The target is an MBL fold metallo-hydrolase from Streptomyces.

Target sequence: MAVRLTLVSGERTGMVSLWESGAASLLFIDTGTEHTWQDDLVLTSEHDLPRILVPLVKLVEAAADGR

Starting antibody Fv, with VH and VL each numbered sequentially: VH: EVQLVQSGAEVKKPGSSVKVSCKASGGTLRNYVVSWVRQAPGQGLEWMGGIIPIYDYTNYAQKFQGRVTITADESTSTAYMELSSLRSEDTAVYYCARNYEIKKEEDEFSWGQGTLVTVSS VL: NFMLTQPHSVSESPGKTVTISCTRSSGSISSNNLYWYQQRPGSAPTTVIYRGSNRPSGVPDRFSGSIDSSSNSASLTISGLKTEDEADYYCQSFFFFLVIMVFGGGTKLTVL

All structures and binding outcomes here are computed predictions, not measurements.

## Round 1: VH 55

How does predicted affinity change on editing VH tyrosine 55 to phenylalanine?

It rises. The starting design has no reliable placement on the target, whereas Phe55, in CDR-H2, settles against target Pro55, Lys58 and Leu59. Removing the hydroxyl probably suits the ring to this largely nonpolar stretch of helix. The variant becomes the baseline.

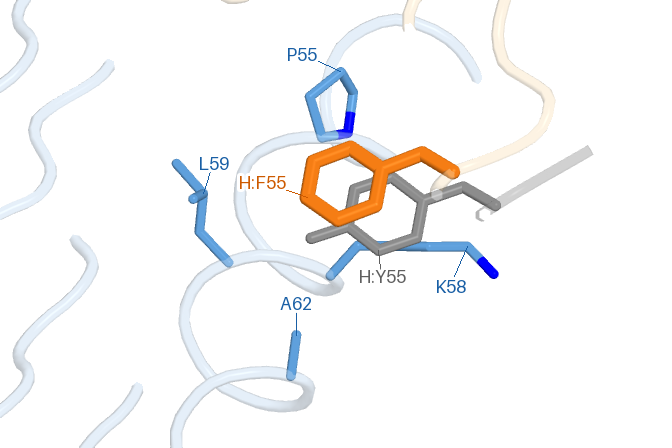
VH tyrosine 55 to phenylalanine, with the old side chain gray, the new one orange, and target Pro55, Lys58, Leu59 and Ala62 blue. The close-ups each come from a single predicted structure, whose polar contacts are dashed; only those that persist from model to model count as bonds in the text.

## Round 2: VH 102 and VL 96

How does VH isoleucine 102 to phenylalanine, with VL phenylalanine 96 to tyrosine, look for binding?

Very poor; predicted binding deteriorates sharply. In the baseline, Ile102 in CDR-H3 grazes target His35, Trp37 and Leu59. Phe96 in CDR-L3 rests against target Trp37 and Leu59 and makes a backbone hydrogen bond to Asp39. The variant has no dependable pose, and either the added bulk or the hydroxyl could be responsible.

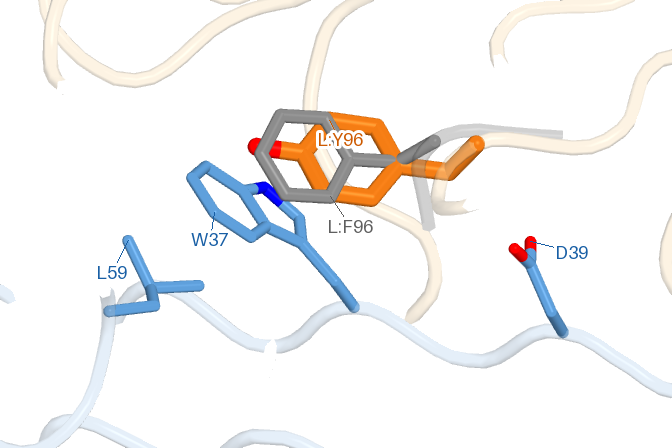
VL phenylalanine 96 to tyrosine, beside target Trp37, Asp39 and Leu59.

## Round 3: VH 102

Should VH isoleucine 102 to asparagine be considered a downgrade from the baseline?

Yes, a large predicted downgrade. Isoleucine's faint contacts with target His35, Trp37 and Leu59 hardly explain why the variant can no longer be placed reliably. A polar amide may be unwelcome beside these mostly hydrophobic neighbours.

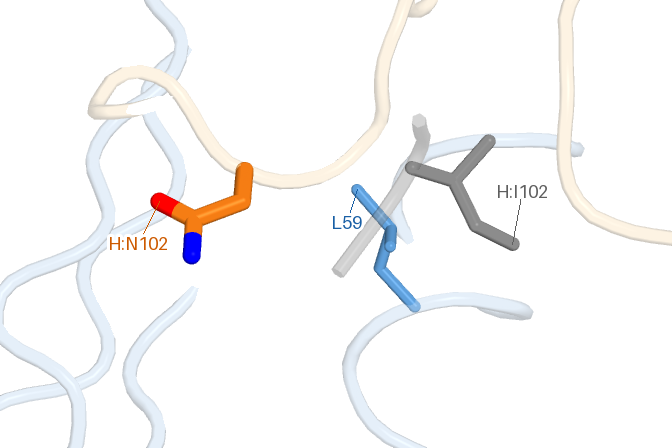
VH isoleucine 102 to asparagine, overlaid on the baseline pose near target Leu59.

## Round 4: VL 97

Is VL phenylalanine 97 to isoleucine tolerated without loss of affinity?

Yes, with predicted affinity about unchanged. Isoleucine keeps target Trp37, Pro55 and Leu56 and adds Leu59, but gives up Leu26, Phe28 and Asp39, including a backbone hydrogen bond to Asp39.

The pose also shifts. VH Glu105 gains a salt bridge to target Arg12 and contact with Phe28, and VH Phe55 gains a backbone hydrogen bond to target Lys58, while VH Phe55, Tyr57 and Tyr100 lose some packing. These changes appear to cancel, and the baseline stays.

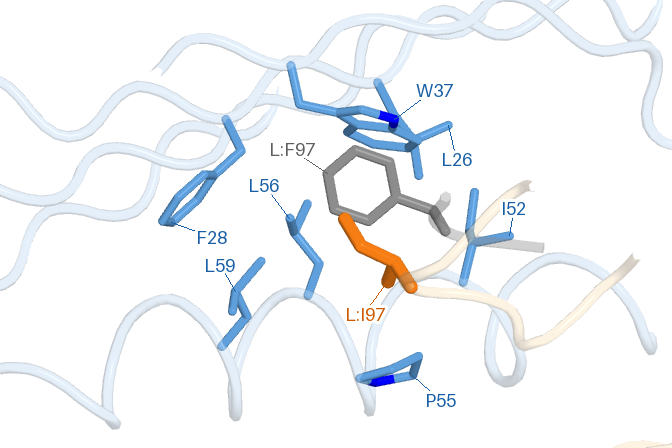
VL phenylalanine 97 to isoleucine, among target Leu26, Phe28, Trp37, Pro55, Leu56 and Leu59.

## Round 5: VH 57

What happens to predicted affinity with VH tyrosine 57 to threonine?

It falls. Tyr57 in CDR-H2 lies along the target helix at Arg51, Val54 and Pro55, and with threonine the binding arrangement becomes uncertain. The shorter side chain probably cannot cover the same surface, so tyrosine stays.

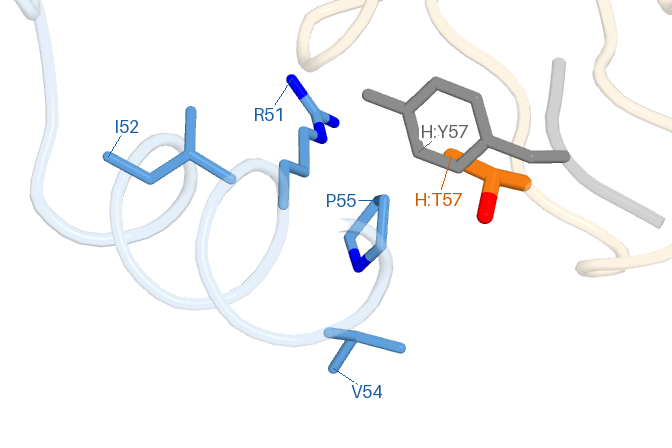
VH tyrosine 57 to threonine, near target Arg51, Ile52, Val54 and Pro55.

## Round 6: VH 55 and VL 96

How does binding look with VH phenylalanine 55 to glutamine and VL phenylalanine 96 to valine?

Very poor; modelled binding is far weaker. The pair removes one ring from target Pro55, Lys58 and Leu59 and another from target Trp37 and Leu59, leaving no convincing pose. Lost aromatic packing is a plausible cause, though the edits cannot be judged separately.

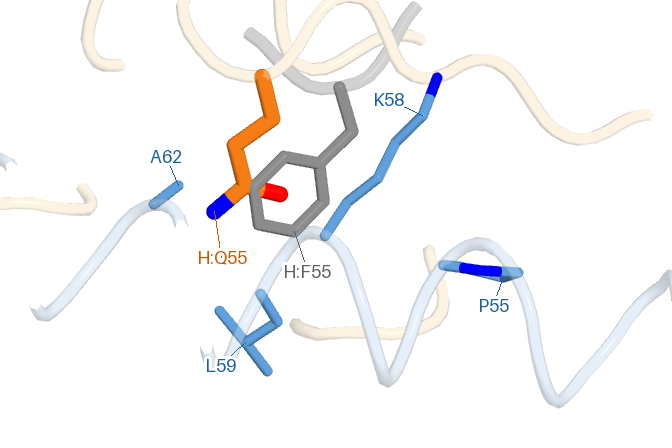
VH phenylalanine 55 to glutamine, beside target Pro55, Lys58, Leu59 and Ala62.

## Round 7: VH 102 and VL 95

Is VH isoleucine 102 to valine, with VL phenylalanine 95 to aspartate, a downgrade?

Yes, a severe one in the prediction. Ile102 has only glancing contacts in the baseline, while Phe95 lies against target Asp39. The variant finds no reliable placement. A new carboxylate could repel Asp39, but the accompanying valine leaves that explanation unproven.

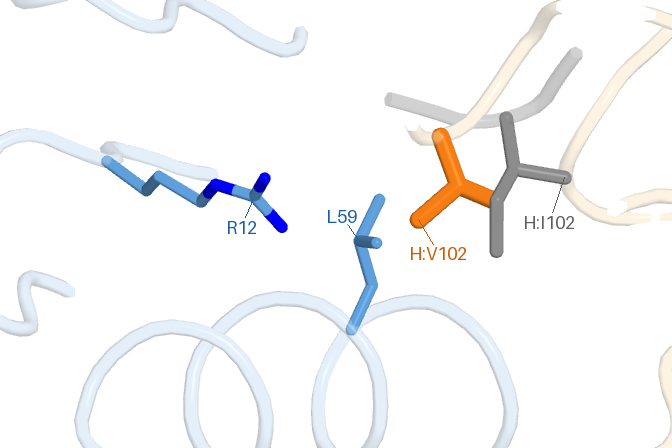
VH isoleucine 102 to valine, with target Arg12 and Leu59.

## Round 8: VH 52 and VL 97

Are VH isoleucine 52 to arginine and VL phenylalanine 97 to isoleucine tolerated together?

Yes, and predicted affinity even improves greatly. VH Ile52 has no consistent contact, but arginine reaches target Leu59, perhaps through its long aliphatic stem. VL Ile97 trades target Trp37 for Leu27 and Leu59, retaining the other contacts of phenylalanine and the backbone hydrogen bond to Asp39.

Elsewhere, VL Leu98 gains target Leu26 and its own backbone hydrogen bond to Asp39, and VH Arg30 forms a salt bridge with target Asp65. VH Phe55 and Tyr57 lose some helix contacts. Since Ile97 alone is neutral in round 4, arginine appears to matter, independently or in partnership with it. Both edits enter the baseline.

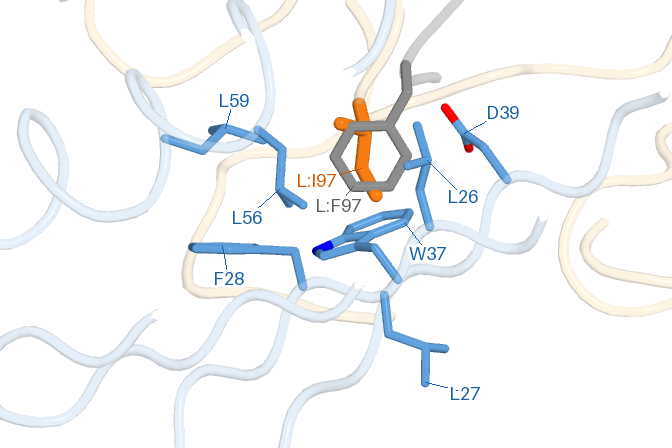
VL phenylalanine 97 to isoleucine, among target Leu26, Leu27, Phe28, Trp37, Asp39, Leu56 and Leu59.

## Round 9: VH 52

How does predicted affinity respond to VH arginine 52 to glutamine?

It falls. Glutamine only brushes target Leu59, and the salt bridge from VH Arg30 to target Asp65 disappears. New contacts from VH Ile54 to target Ala62 and from VL Asn32 to the backbone of target Gln38 apparently do not compensate. Arginine's reach seems useful, and it stays.

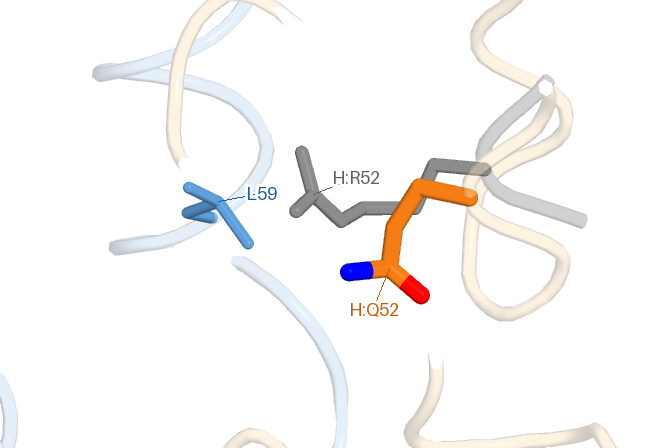
VH arginine 52 to glutamine, next to target Leu59.

## Round 10: VL 32

How does VL asparagine 32 to glutamine look for binding?

Unremarkable, with predicted binding about the same. This CDR-L1 residue exchanges a faint contact with target Gln38 for equally faint ones with Thr36 and Trp37. The longer amide seems to find no firm partner and is not kept.

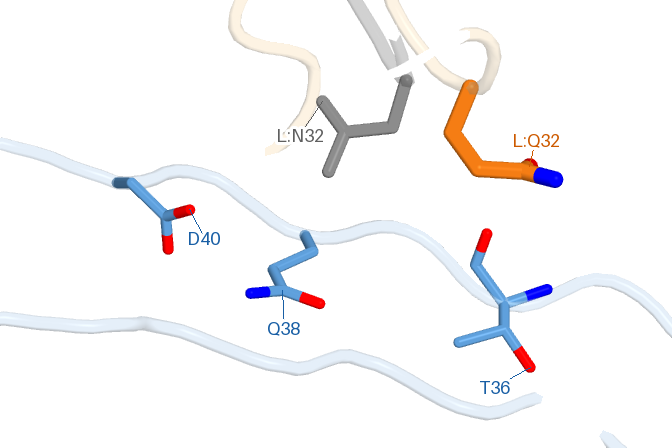
VL asparagine 32 to glutamine, near target Thr36, Gln38 and Asp40.

## Round 11: VL 32

Should VL asparagine 32 to glycine count as a downgrade?

No, the prediction is essentially a lateral move. Glycine skims target Trp37 instead of Gln38, suggesting that the side chain contributes little. VH Arg30 loses its salt bridge to target Asp65 without evident cost, so that loss alone is unlikely to explain round 9. The baseline is unchanged.

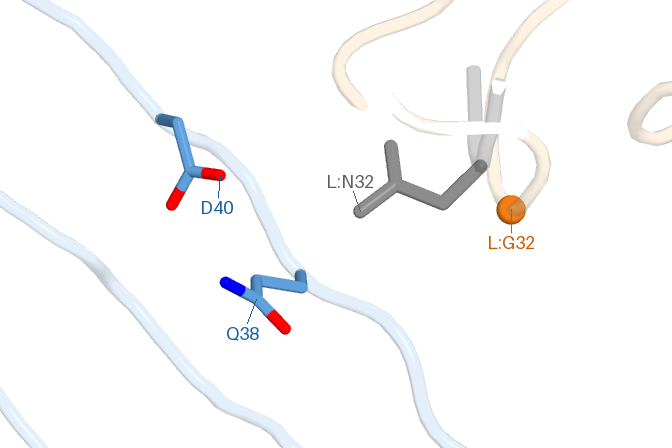
VL asparagine 32 to glycine, near target Gln38 and Asp40.

## Round 12: VL 30 and VL 98

Are VL serine 30 to tryptophan and VL leucine 98 to arginine tolerated without loss of affinity?

No, predicted affinity drops. Trp30 reaches target Gln38, where serine has no lasting contact. Arg98 keeps target Leu26, Leu41 and the backbone hydrogen bond to Asp39, but exchanges packing against Asp39 and Ile52 for a salt bridge to Asp39 and a hydrogen bond to the Asp40 backbone. VL Arg24 also gains a salt bridge to target Asp40. Placing a charge among hydrophobic residues may cost more than these bonds return, although tryptophan could also be responsible.

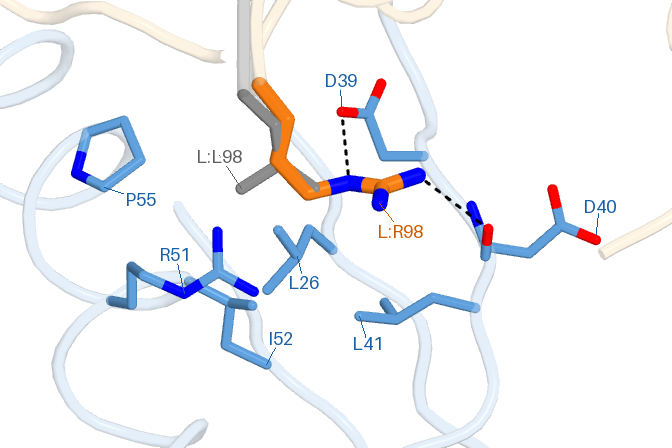
VL leucine 98 to arginine, among target Leu26, Asp39, Asp40, Leu41 and Ile52.

## Round 13: VH 100 and VH 102

How does predicted affinity change with VH tyrosine 100 to glycine and VH isoleucine 102 to valine?

It rises. Glycine gives up most of tyrosine's contact with target Trp37, while Val102 meets target Phe28 in place of the Leu59 that isoleucine covers in the current baseline. The VH Arg30 salt bridge disappears. Smaller residues may let CDR-H3 settle more comfortably, but the contacts do not clearly explain the gain or assign it to either edit. Both are carried forward.

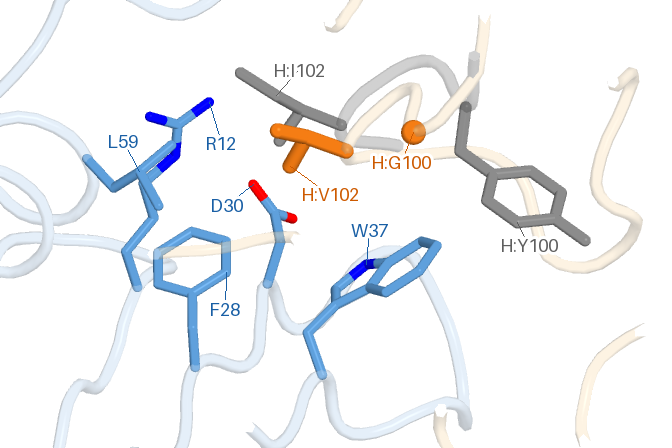
VH tyrosine 100 to glycine and isoleucine 102 to valine, with target Arg12, Phe28, Asp30, Trp37 and Leu59.

## Round 14: VH 54 and VL 97

How do VH isoleucine 54 to methionine and VL isoleucine 97 to phenylalanine look for binding?

Very poor; predicted binding weakens greatly. Met54 grazes target Ala62 and Arg67, where isoleucine has no stable contact. Phe97 picks up target Trp37 but loses Leu27 and Leu59. VH Val102 gains target His35, yet VH Arg52 loses target Leu59, and VL Arg24 and Phe95 lose target Asp40. The ring may displace its neighbours, though methionine's share is unknown. Neither edit is kept.

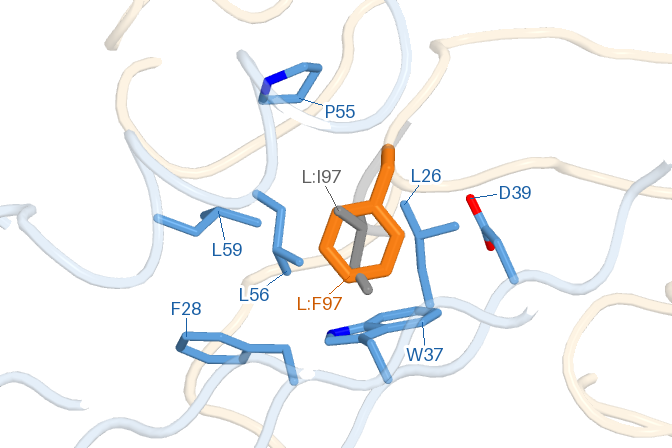
VL isoleucine 97 to phenylalanine, among target Leu26, Phe28, Trp37, Asp39, Leu56 and Leu59.

## Round 15: VH 104

Is VH lysine 104 to tyrosine a downgrade from the baseline?

No, it is predicted to be roughly equivalent. Lysine scarcely reaches target Thr33, whereas tyrosine lies against target His35 and Trp37. The contacts do not reveal why this added packing brings no benefit, and lysine stays.

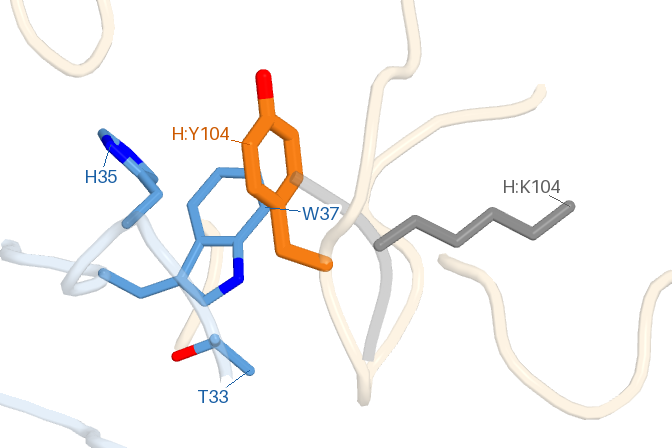
VH lysine 104 to tyrosine, beside target Thr33, His35 and Trp37.

## Round 16: VL 96

Is VL phenylalanine 96 to leucine tolerated without loss of affinity?

No, computed affinity declines. Leucine retains target Trp37 and the backbone hydrogen bond to Asp39 but loses Phe28 and Leu59, while VL Phe95 loses target Asp40. Hydrophobicity alone seems insufficient without the span of the phenyl ring, so the baseline stands.

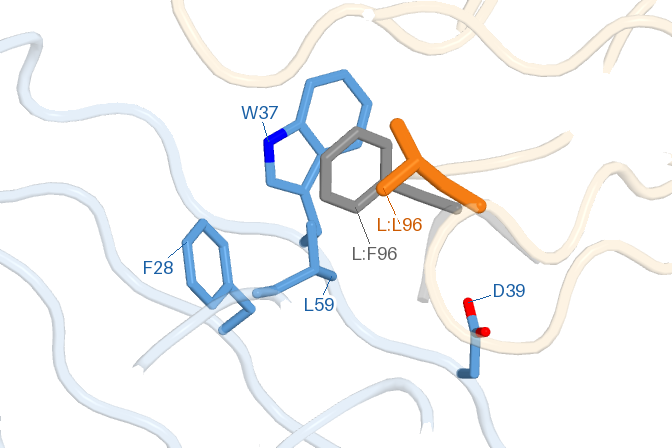
VL phenylalanine 96 to leucine, with target Phe28, Trp37, Asp39 and Leu59.

## Which design comes out best?

The round 13 design is best, with predicted binding far better than the start and a confidently modelled interface. It carries VH Arg52, Phe55, Gly100 and Val102, together with VL Ile97.

Final sequence: VH: EVQLVQSGAEVKKPGSSVKVSCKASGGTLRNYVVSWVRQAPGQGLEWMGGIRPIFDYTNYAQKFQGRVTITADESTSTAYMELSSLRSEDTAVYYCARNGEVKKEEDEFSWGQGTLVTVSS VL: NFMLTQPHSVSESPGKTVTISCTRSSGSISSNNLYWYQQRPGSAPTTVIYRGSNRPSGVPDRFSGSIDSSSNSASLTISGLKTEDEADYYCQSFFFILVIMVFGGGTKLTVL

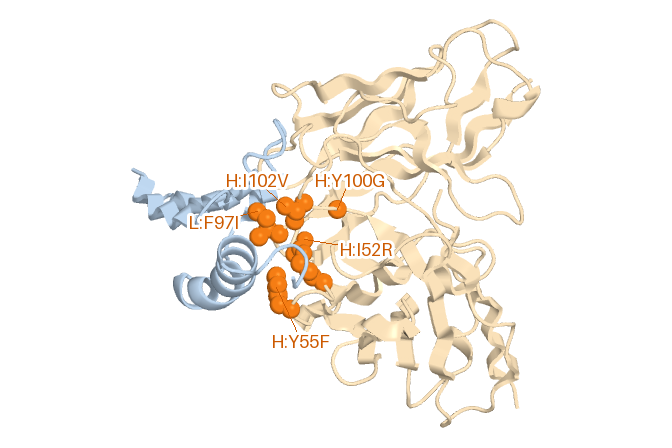
The whole final complex, with the target pale blue, the binder pale orange, and side chains that differ from the start as orange spheres.

## What does this target want from a binder?

The predictions favor a hydrophobic CDR-L3. VL Phe96, Ile97 and Leu98 together cover target Leu26, Phe28, Trp37, Leu56 and Leu59, and each makes a backbone hydrogen bond to target Asp39. The preferred combination is a phenyl ring at 96, a branched aliphatic residue at 97 when paired with VH Arg52, and leucine at 98. VL Phe94 and Phe95 extend this surface.

Along the target helix, the predictions favor long Arg52, nonpolar Phe55 and aromatic Tyr57 in VH. In CDR-H3 they favor small Gly100 and Val102 as a pair, alongside a salt bridge from VH Lys103 to target Asp30. VL 32 and VH 104 accept the substitutions tried with little effect.

The predictions argue against shortening VH 52, VH 57 or VL 96, and against asparagine at VH 102. Charges at VL 95 and 98 also look risky, though that evidence comes from paired edits. Extra contacts and salt bridges do not by themselves ensure better predicted binding.